The target was a Nudix hydrolase domain-containing protein from Hyphomicrobiales.

Target sequence: MSMPRLASSAIVERAGRYLLVRRGNPPAADLFAFPGGRAEPGETPEETALRELFEETGIVGRNPRLFETVELLPEAGVTGSHFLLSVFQVEAEGTDEAEARSDALEAGWFLPEEVLGLPIPESVRDCILRLSSKTTIGGEA

Starting binder sequence: QRRGALTPEDQRRIREELARQIAAKEAELERLRAAAERDQAAIERVENEITDLEYIFVQFALAGRADGYRVRRRPLQ

This is the structural model for those sequences.
């Protein structure tokens, strides 16, 4: 059986704000995304999410809860890698502050509407819209 | 200029750029591994760079489907 390449991401929400990191390196310089990365040998998906969160932001996470998995399978005859991304909701432990670490240039807490205005992959936009849709904007009134 | 939301065309351009960069770094890795005197530190750096690019690539594959991939999303299992 071939094994997928494993990756995890951490969705951290606090007081209505979501934690994102900005990449500092080309390509995709200035792109914002959830903290995350590829698993190291022997890591569970949960361990990967918590490690990457800490490495990239200094935030200690706890109680990872699986939000979804996303599997990327190359079609027959296509050269490419099989990926399995595990997306977790993670609780921040301790302080609200985040510091960019490792390869990140910036880390911060953003309201949903702020996130939607940032240069983000569509997958991040989709997650934010789904997570924040439970709060009906009181708008039309 | 301003940092702003990515248009669908921006998403496509970035996805294509990520694919090109991954391919270029894989070619570099092949050259490093084939060299008569191996530079192990460079090999590890390039391997790590590929790993970082792959993480971001997966984020864009969710948004627009990479050519040649099937994408399956599964809520909490």
């Amino acid at each position: 059986m071939s094994m997928p390449r494993l990756a995890s991401s951490a969705i951290v929400e606090r007081a209505g704000r979501y934690l994102l990191v900005r990449r500092g390196n080309p390509p995709a310089a200035d792109l914002f995304a959830f903290p995350g990365g590829r698993a190291e040998p022997g890591e569970t998906p949960e361990e990967t999410a918590l490690r990457e969160l800490f490495e990239e932001t200094g935030i200690v996470g706890r109680n990872p809860r699986l939000f979804e998995t996303v599997e990327l399978l190359p079609e027959a005859g296509v050269t490419g890698s099989h990926f399995l991304l595990s997306v977790f909701q993670v609780e921040a432990e301790g302080t609200d502050e985040a510091e960019a670490r490792s390869d990140a240039l910036e880390a911060g807490w953003f309201l949903p509407e702020e996130v939607l205005g940032l240069p983000i992959p569509e997958s991040v936009r989709d997650c934010i819209l789904r997570l924040s849709s439970k709060t009906t904007i009181g708008g039309e009134a | 200029q301003r940092r702003g939301a990515l248009t669908p065309e921006d998403q496509r351009r970035i996805r294509e750029e990520l694919a090109r960069q991954i391919a270029a770094k894989e070619a570099e890795l092949e050259r490093l591994r084939a060299a008569a005197e191996r530079d192990q530190a460079a090999i590890e750096r390039v391997e790590n760079e590929i790993t970082d690019l792959e993480y971001i690539f997966v984020q864009f594959a969710l948004a627009g489907r990479a050519d040649g991939y099937r994408v399956r999303r599964r809520p909490l299992q």

All structures and binding outcomes described here were computed, and none was measured.

The first design combined Q11M and Y55W, and predicted binding was weaker than for the starting binder, which remained the baseline. Met11 lost glutamine's hydrogen bonds to the backbone of target Ile120 and Glu122. Trp55 lay against target Ala7, Gly37, Arg38 and Phe83 but gave up tyrosine's bonds to the backbone of target Phe34 and Pro35. Either polar loss may have mattered.

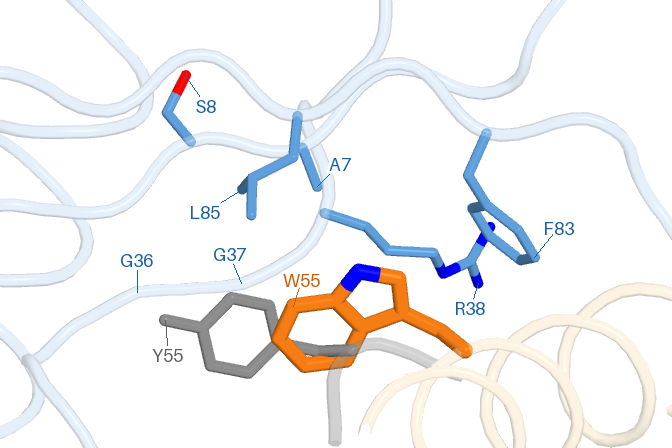
Y55W near target Ala7, Gly37, Arg38 and Phe83, with the old side chain gray, the new one orange and target residues blue. Dashes in these pictures mark polar contacts in a single prediction; the text goes by what most predictions agree on, which may be fewer bonds.

A66S with P75R strengthened predicted binding and became the baseline. Binder position 66 made no lasting contact as either residue. Pro75 had only grazed target Phe67 and Glu68, whereas Arg75 rested against target Arg130. Nearby target acids, Glu68 and Asp126, may have offset that meeting of positive charges, though neither mutation was tested alone.

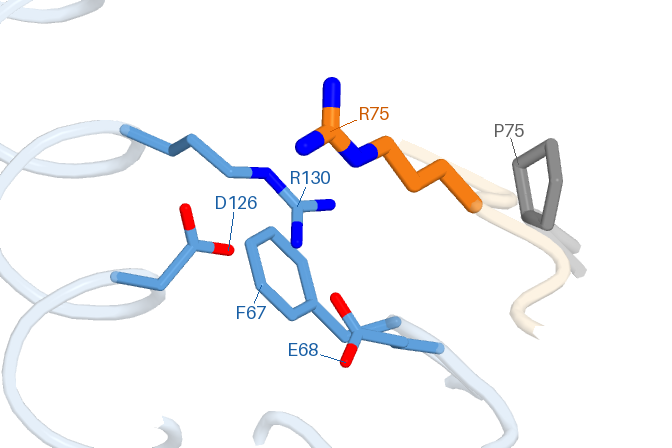
P75R among target Phe67, Glu68, Asp126 and Arg130.

Adding R2M and E54L gave stronger predicted binding, and both were carried forward. Met2 touched target Pro119, where arginine had touched Phe32 and Leu118. Leu54 stayed against target Phe83 while giving up glutamate's salt bridges to target Arg5 and Arg38. Burying a charge costs hydration, so such bridges may be worth less than they appear.

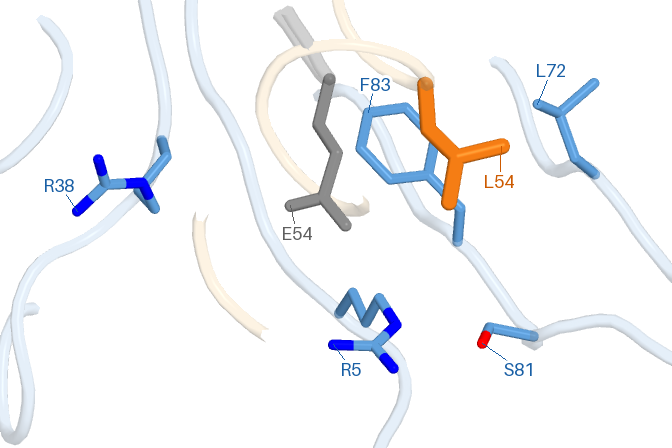
E54L beside target Arg5, Arg38 and Phe83.

With Q11E and L76R, predicted binding was weaker than the new baseline's. Glu11 lost the hydrogen bond to target Ile120 and put a negative charge beside target Glu122, a plausible source of repulsion. Arg76 retained leucine's contacts with target Leu66 and Phe67, but binder Arg75 lost a salt bridge to target Asp126.

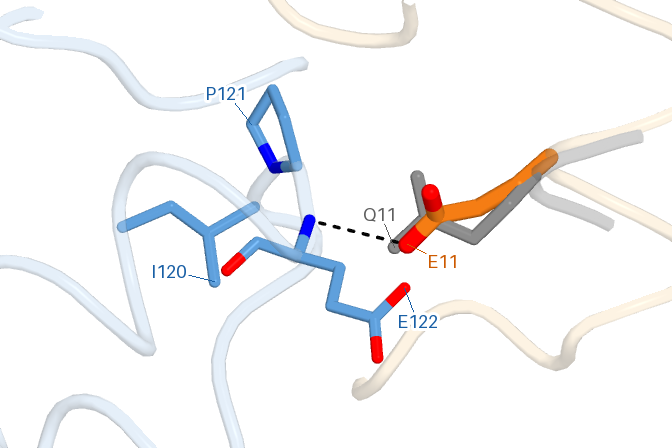
Q11E beside target Ile120, Pro121 and Glu122.

L76R alone made predicted binding much weaker, so the preceding loss could not simply be blamed on Q11E. Arg76 again preserved the packing and backbone hydrogen bond, although binder Gln77 lost contact with target Phe67. The contacts explained little of so large a drop, but a charge may suit this hydrophobic patch poorly.

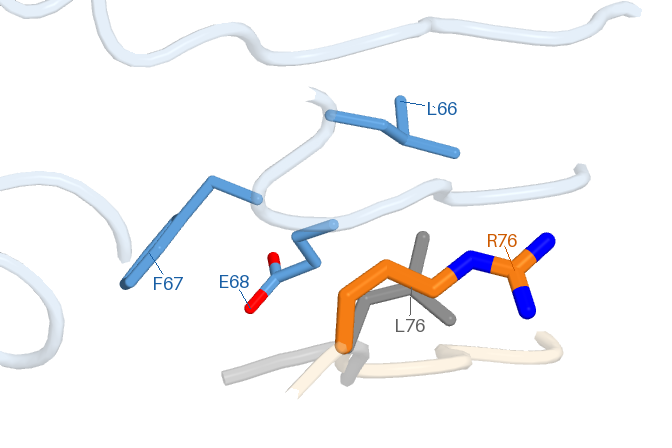
L76R near target Leu66, Phe67 and Glu68.

The design carrying L6A and L29F was predicted to bind much more weakly. Leu6 had nestled against target Leu31 and Pro119, which the shorter alanine did not reach, and binder Ala5 lost its backbone hydrogen bond to target Gly117. Leu29 had hardly touched the target and Phe29 made no stable contact, suggesting that the loosened N-terminal loop mattered more.

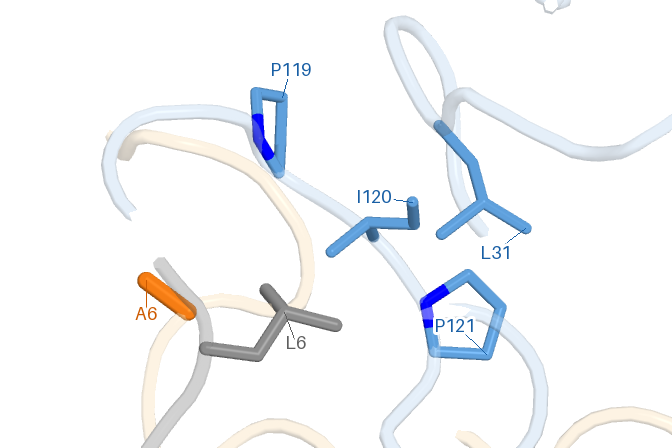
L6A near target Leu31, Pro119 and Ile120.

Pairing I50V with T51Q weakened predicted binding greatly. Ile50 had leaned on target Arg5, while the smaller valine merely brushed target Ser81. Gln51 still touched target Arg5 and Arg38 but lacked threonine's hydrogen bond to Arg5. Binder Glu47 and Asn48 also lost hydrogen bonds to these arginines, so the second helix probably sat less snugly.

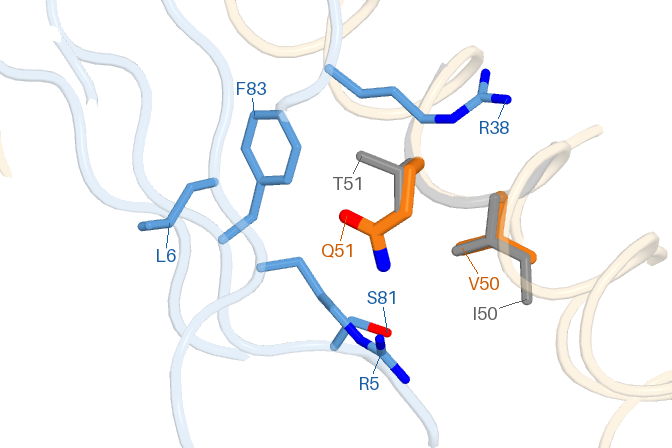
T51Q and I50V near target Arg5, Arg38 and Ser81.

Q77V, at the binder's C-terminus, gave weaker predicted binding. Valine kept glutamine's contact with target Phe67, and its backbone gained hydrogen bonds to target Arg130 and Lys134. Binder Ile56 lost contact with target Pro27, but the local changes did not explain the result.

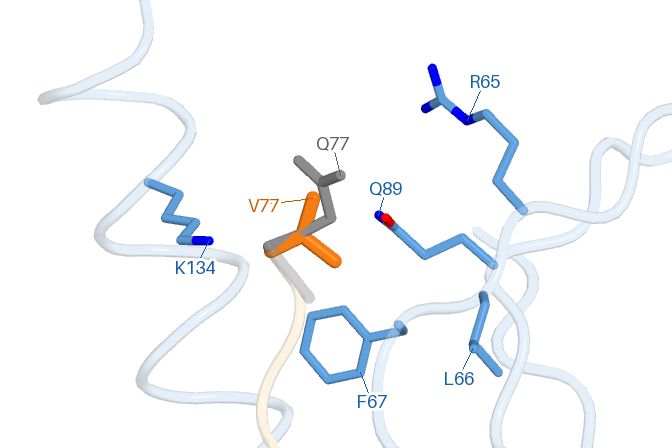
Q77V near target Leu66, Phe67 and Lys134.

Under A5K and Y69K, predicted binding became much weaker. Lys5 lost alanine's backbone hydrogen bond to target Gly117 and approached the similarly charged target Arg125. In the binder's strand, Tyr69 had covered target Leu72, Leu73 and Pro74, of which lysine retained only Leu72. Its new salt bridge to target Glu75 apparently could not make up for the combined losses.

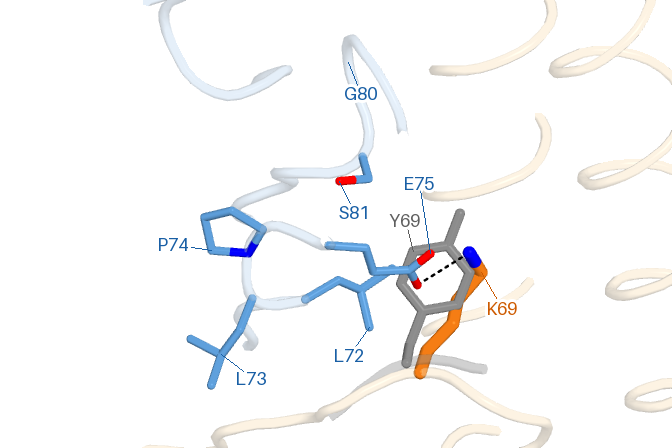
Y69K alongside target Leu72, Leu73, Pro74 and Glu75.

R65K together with R72N weakened predicted binding. Lys65 still touched target Glu75, but without arginine's salt bridge. Asn72 kept its backbone pairing with target Glu71, yet traded a salt bridge to that residue for a hydrogen bond and lost contact with target Leu73. Arginine's reach may suit this acidic edge.

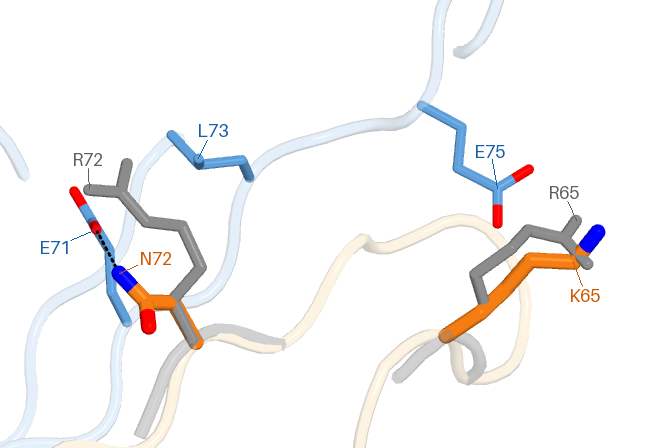
R72N and R65K near target Glu71, Leu73 and Glu75.

The next design, G4D with I50E, had much weaker predicted binding. Gly4 had skimmed the target loop around Leu118, whereas Asp4 made no lasting contact, and binder Ala5 and Gln11 lost hydrogen bonds to that loop. Glu50 replaced isoleucine's packing on target Arg5 with a salt bridge and also bonded to target Ser81. Losing glycine's flexibility or isoleucine's nonpolar surface may have outweighed those gains.

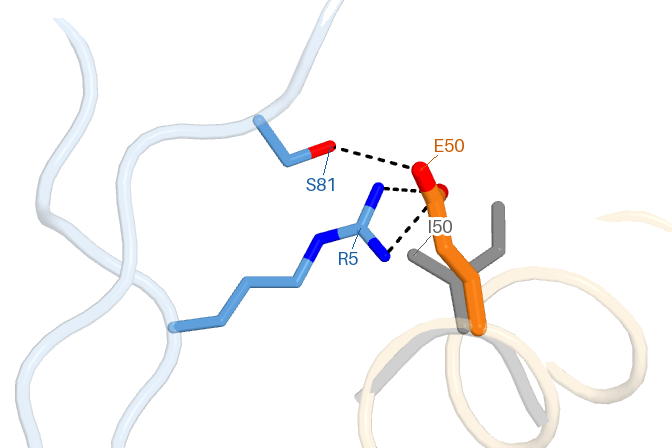
I50E near target Arg5 and Ser81.

R70W and R72M left predicted binding about the same, and the baseline stood. The arginines had paired through their backbones with target Leu73 and Glu71. Those bonds and the Glu71 salt bridge disappeared, while Trp70 lay against target Leu72 and Leu73, and Met72 against target Val70 and Leu72. Binder Tyr69 and Val71 formed new backbone bonds, suggesting that the strand had shifted to a comparable pairing.

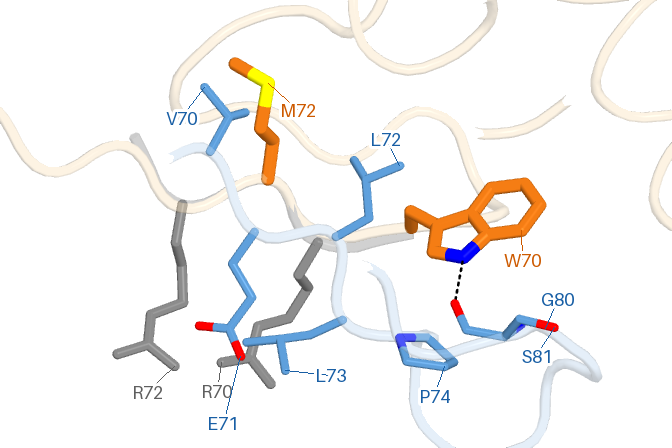
R70W and R72M along target Val70, Glu71, Leu72 and Leu73.

Q21M, in the first helix, produced stronger predicted binding and joined the baseline. Glutamine had scarcely reached target Pro27, but methionine settled against it. A flexible, nonpolar side chain probably covered the proline ring better, enough to outweigh a hydrogen bond lost between binder Glu47 and target Arg5.

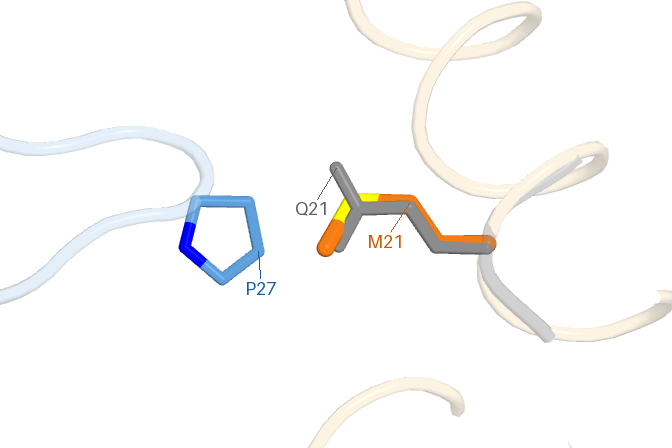
Q21M beside target Pro27.

Combining E26I and F60G made predicted binding much weaker than that baseline's. Glu26 had touched target Gly80 and hydrogen-bonded to target Ser81, while isoleucine only grazed target Leu72. Gly60 lacked the ring that had covered target Leu31 and Pro121, and glycine also tends to destabilize helices. Either mutation could have been costly.

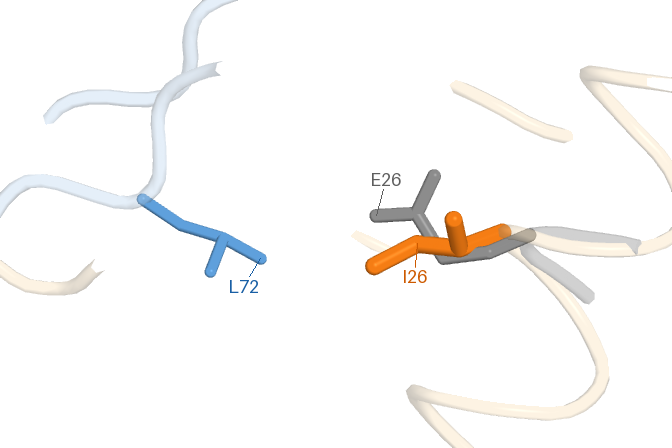
E26I near target Leu72, with the old binder superimposed on the new pose.

With L76M, predicted binding was essentially unchanged, so leucine stayed. Methionine preserved the contact with target Leu66 and the backbone bond to target Phe67, and added packing on the latter. Set beside L76R, this suggested that the site tolerated another hydrophobic side chain far better than a positive one.

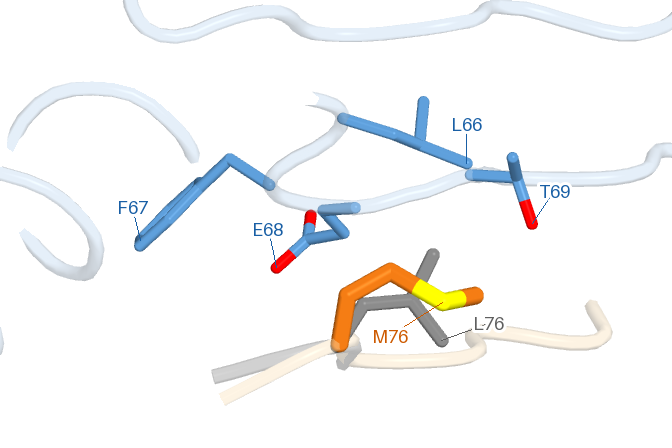
L76M near target Leu66, Phe67 and Thr69.

L18I plus Q59M made no appreciable difference to predicted binding, and neither was kept. Ile18 met target Pro27 as leucine had. Met59 retained glutamine's contact with target Pro121 and its backbone bonds to target Ser123, while also reaching target Ala33. Because those bonds used the binder's main chain, the glutamine amide seemed dispensable.

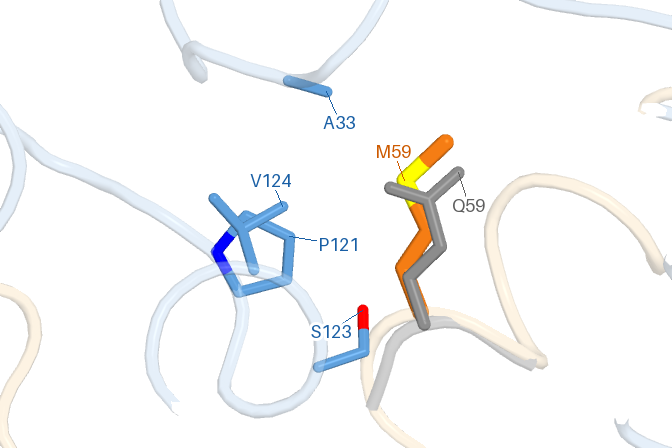
Q59M among target Ala33, Pro121 and Ser123.

For Q11Y with R74D, predicted binding was much weaker. Tyr11 kept glutamine's packing and its bond to target Ile120, but lost the one to the backbone of target Glu122. Asp74 maintained backbone pairing with target Thr69. Aspartate generally favors strands poorly and here faced an acidic target strand, so both mutations may have contributed.

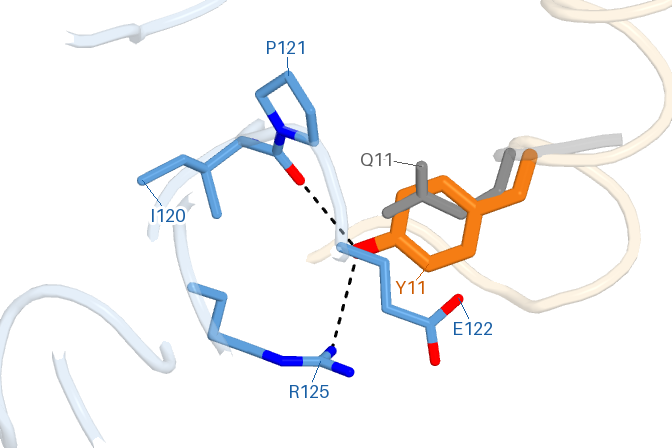
Q11Y near target Ile120, Pro121 and Glu122.

Q59P sharply weakened predicted binding. Its contacts with target Pro121 and Ser123 persisted and so did not explain the drop, although binder Gln11 no longer rested on target Glu122. Since methionine had been tolerated here, proline's rigid ring and missing amide hydrogen may have strained the second helix.

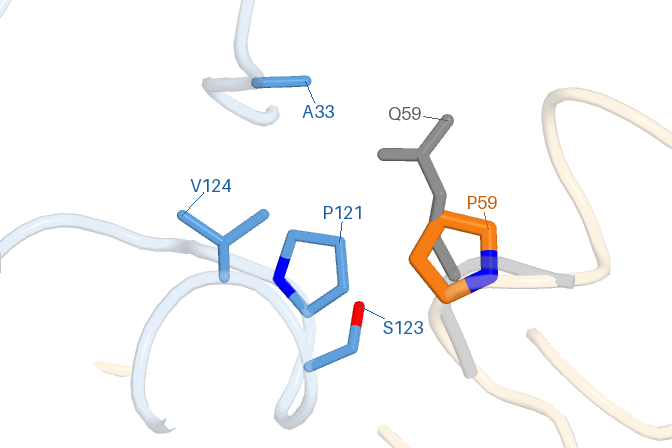
Q59P among target Ala33, Pro121 and Ser123.

The best design was the baseline established by Q21M. It carried R2M, Q21M, E54L, A66S and P75R, and its predicted binding was much stronger than the starting binder's.

Final binder sequence: QMRGALTPEDQRRIREELARMIAAKEAELERLRAAAERDQAAIERVENEITDLLYIFVQFALAGRSDGYRVRRRRLQ

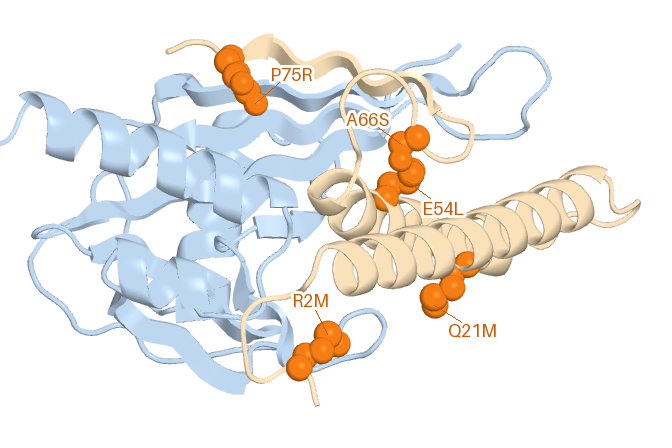
The final complex, with the target pale blue, the binder pale orange and side chains that differ from the start as orange spheres.

Overall, the predictions favored nonpolar cover for the target's loops: binder Leu18 and Met21 on target Pro27, Met2 and Leu6 on target Leu31 and Pro119, and Phe60 on target Leu31 and Pro121. Binder Leu54, Tyr55 and Val58 clustered around target Phe83, with Ile50 against target Arg5. Binder Gln11 and Glu26 supplied polar side chains that bonded to the target's backbone. Of the retained mutations, only Q21M showed its benefit in isolation.

Along the target's strand, the predictions favored backbone pairing, supported by an aromatic residue at binder position 69 and leucine or methionine at 76. Binder arginines at 65, 72, 73 and 75 matched the target's acids, although a more hydrophobic pair at 70 and 72 did about as well. The predictions disfavored arginine at 76, proline at 59 and valine at 77, as well as paired mutations that shrank hydrophobic contact residues or replaced them with charged ones, even when a new salt bridge formed.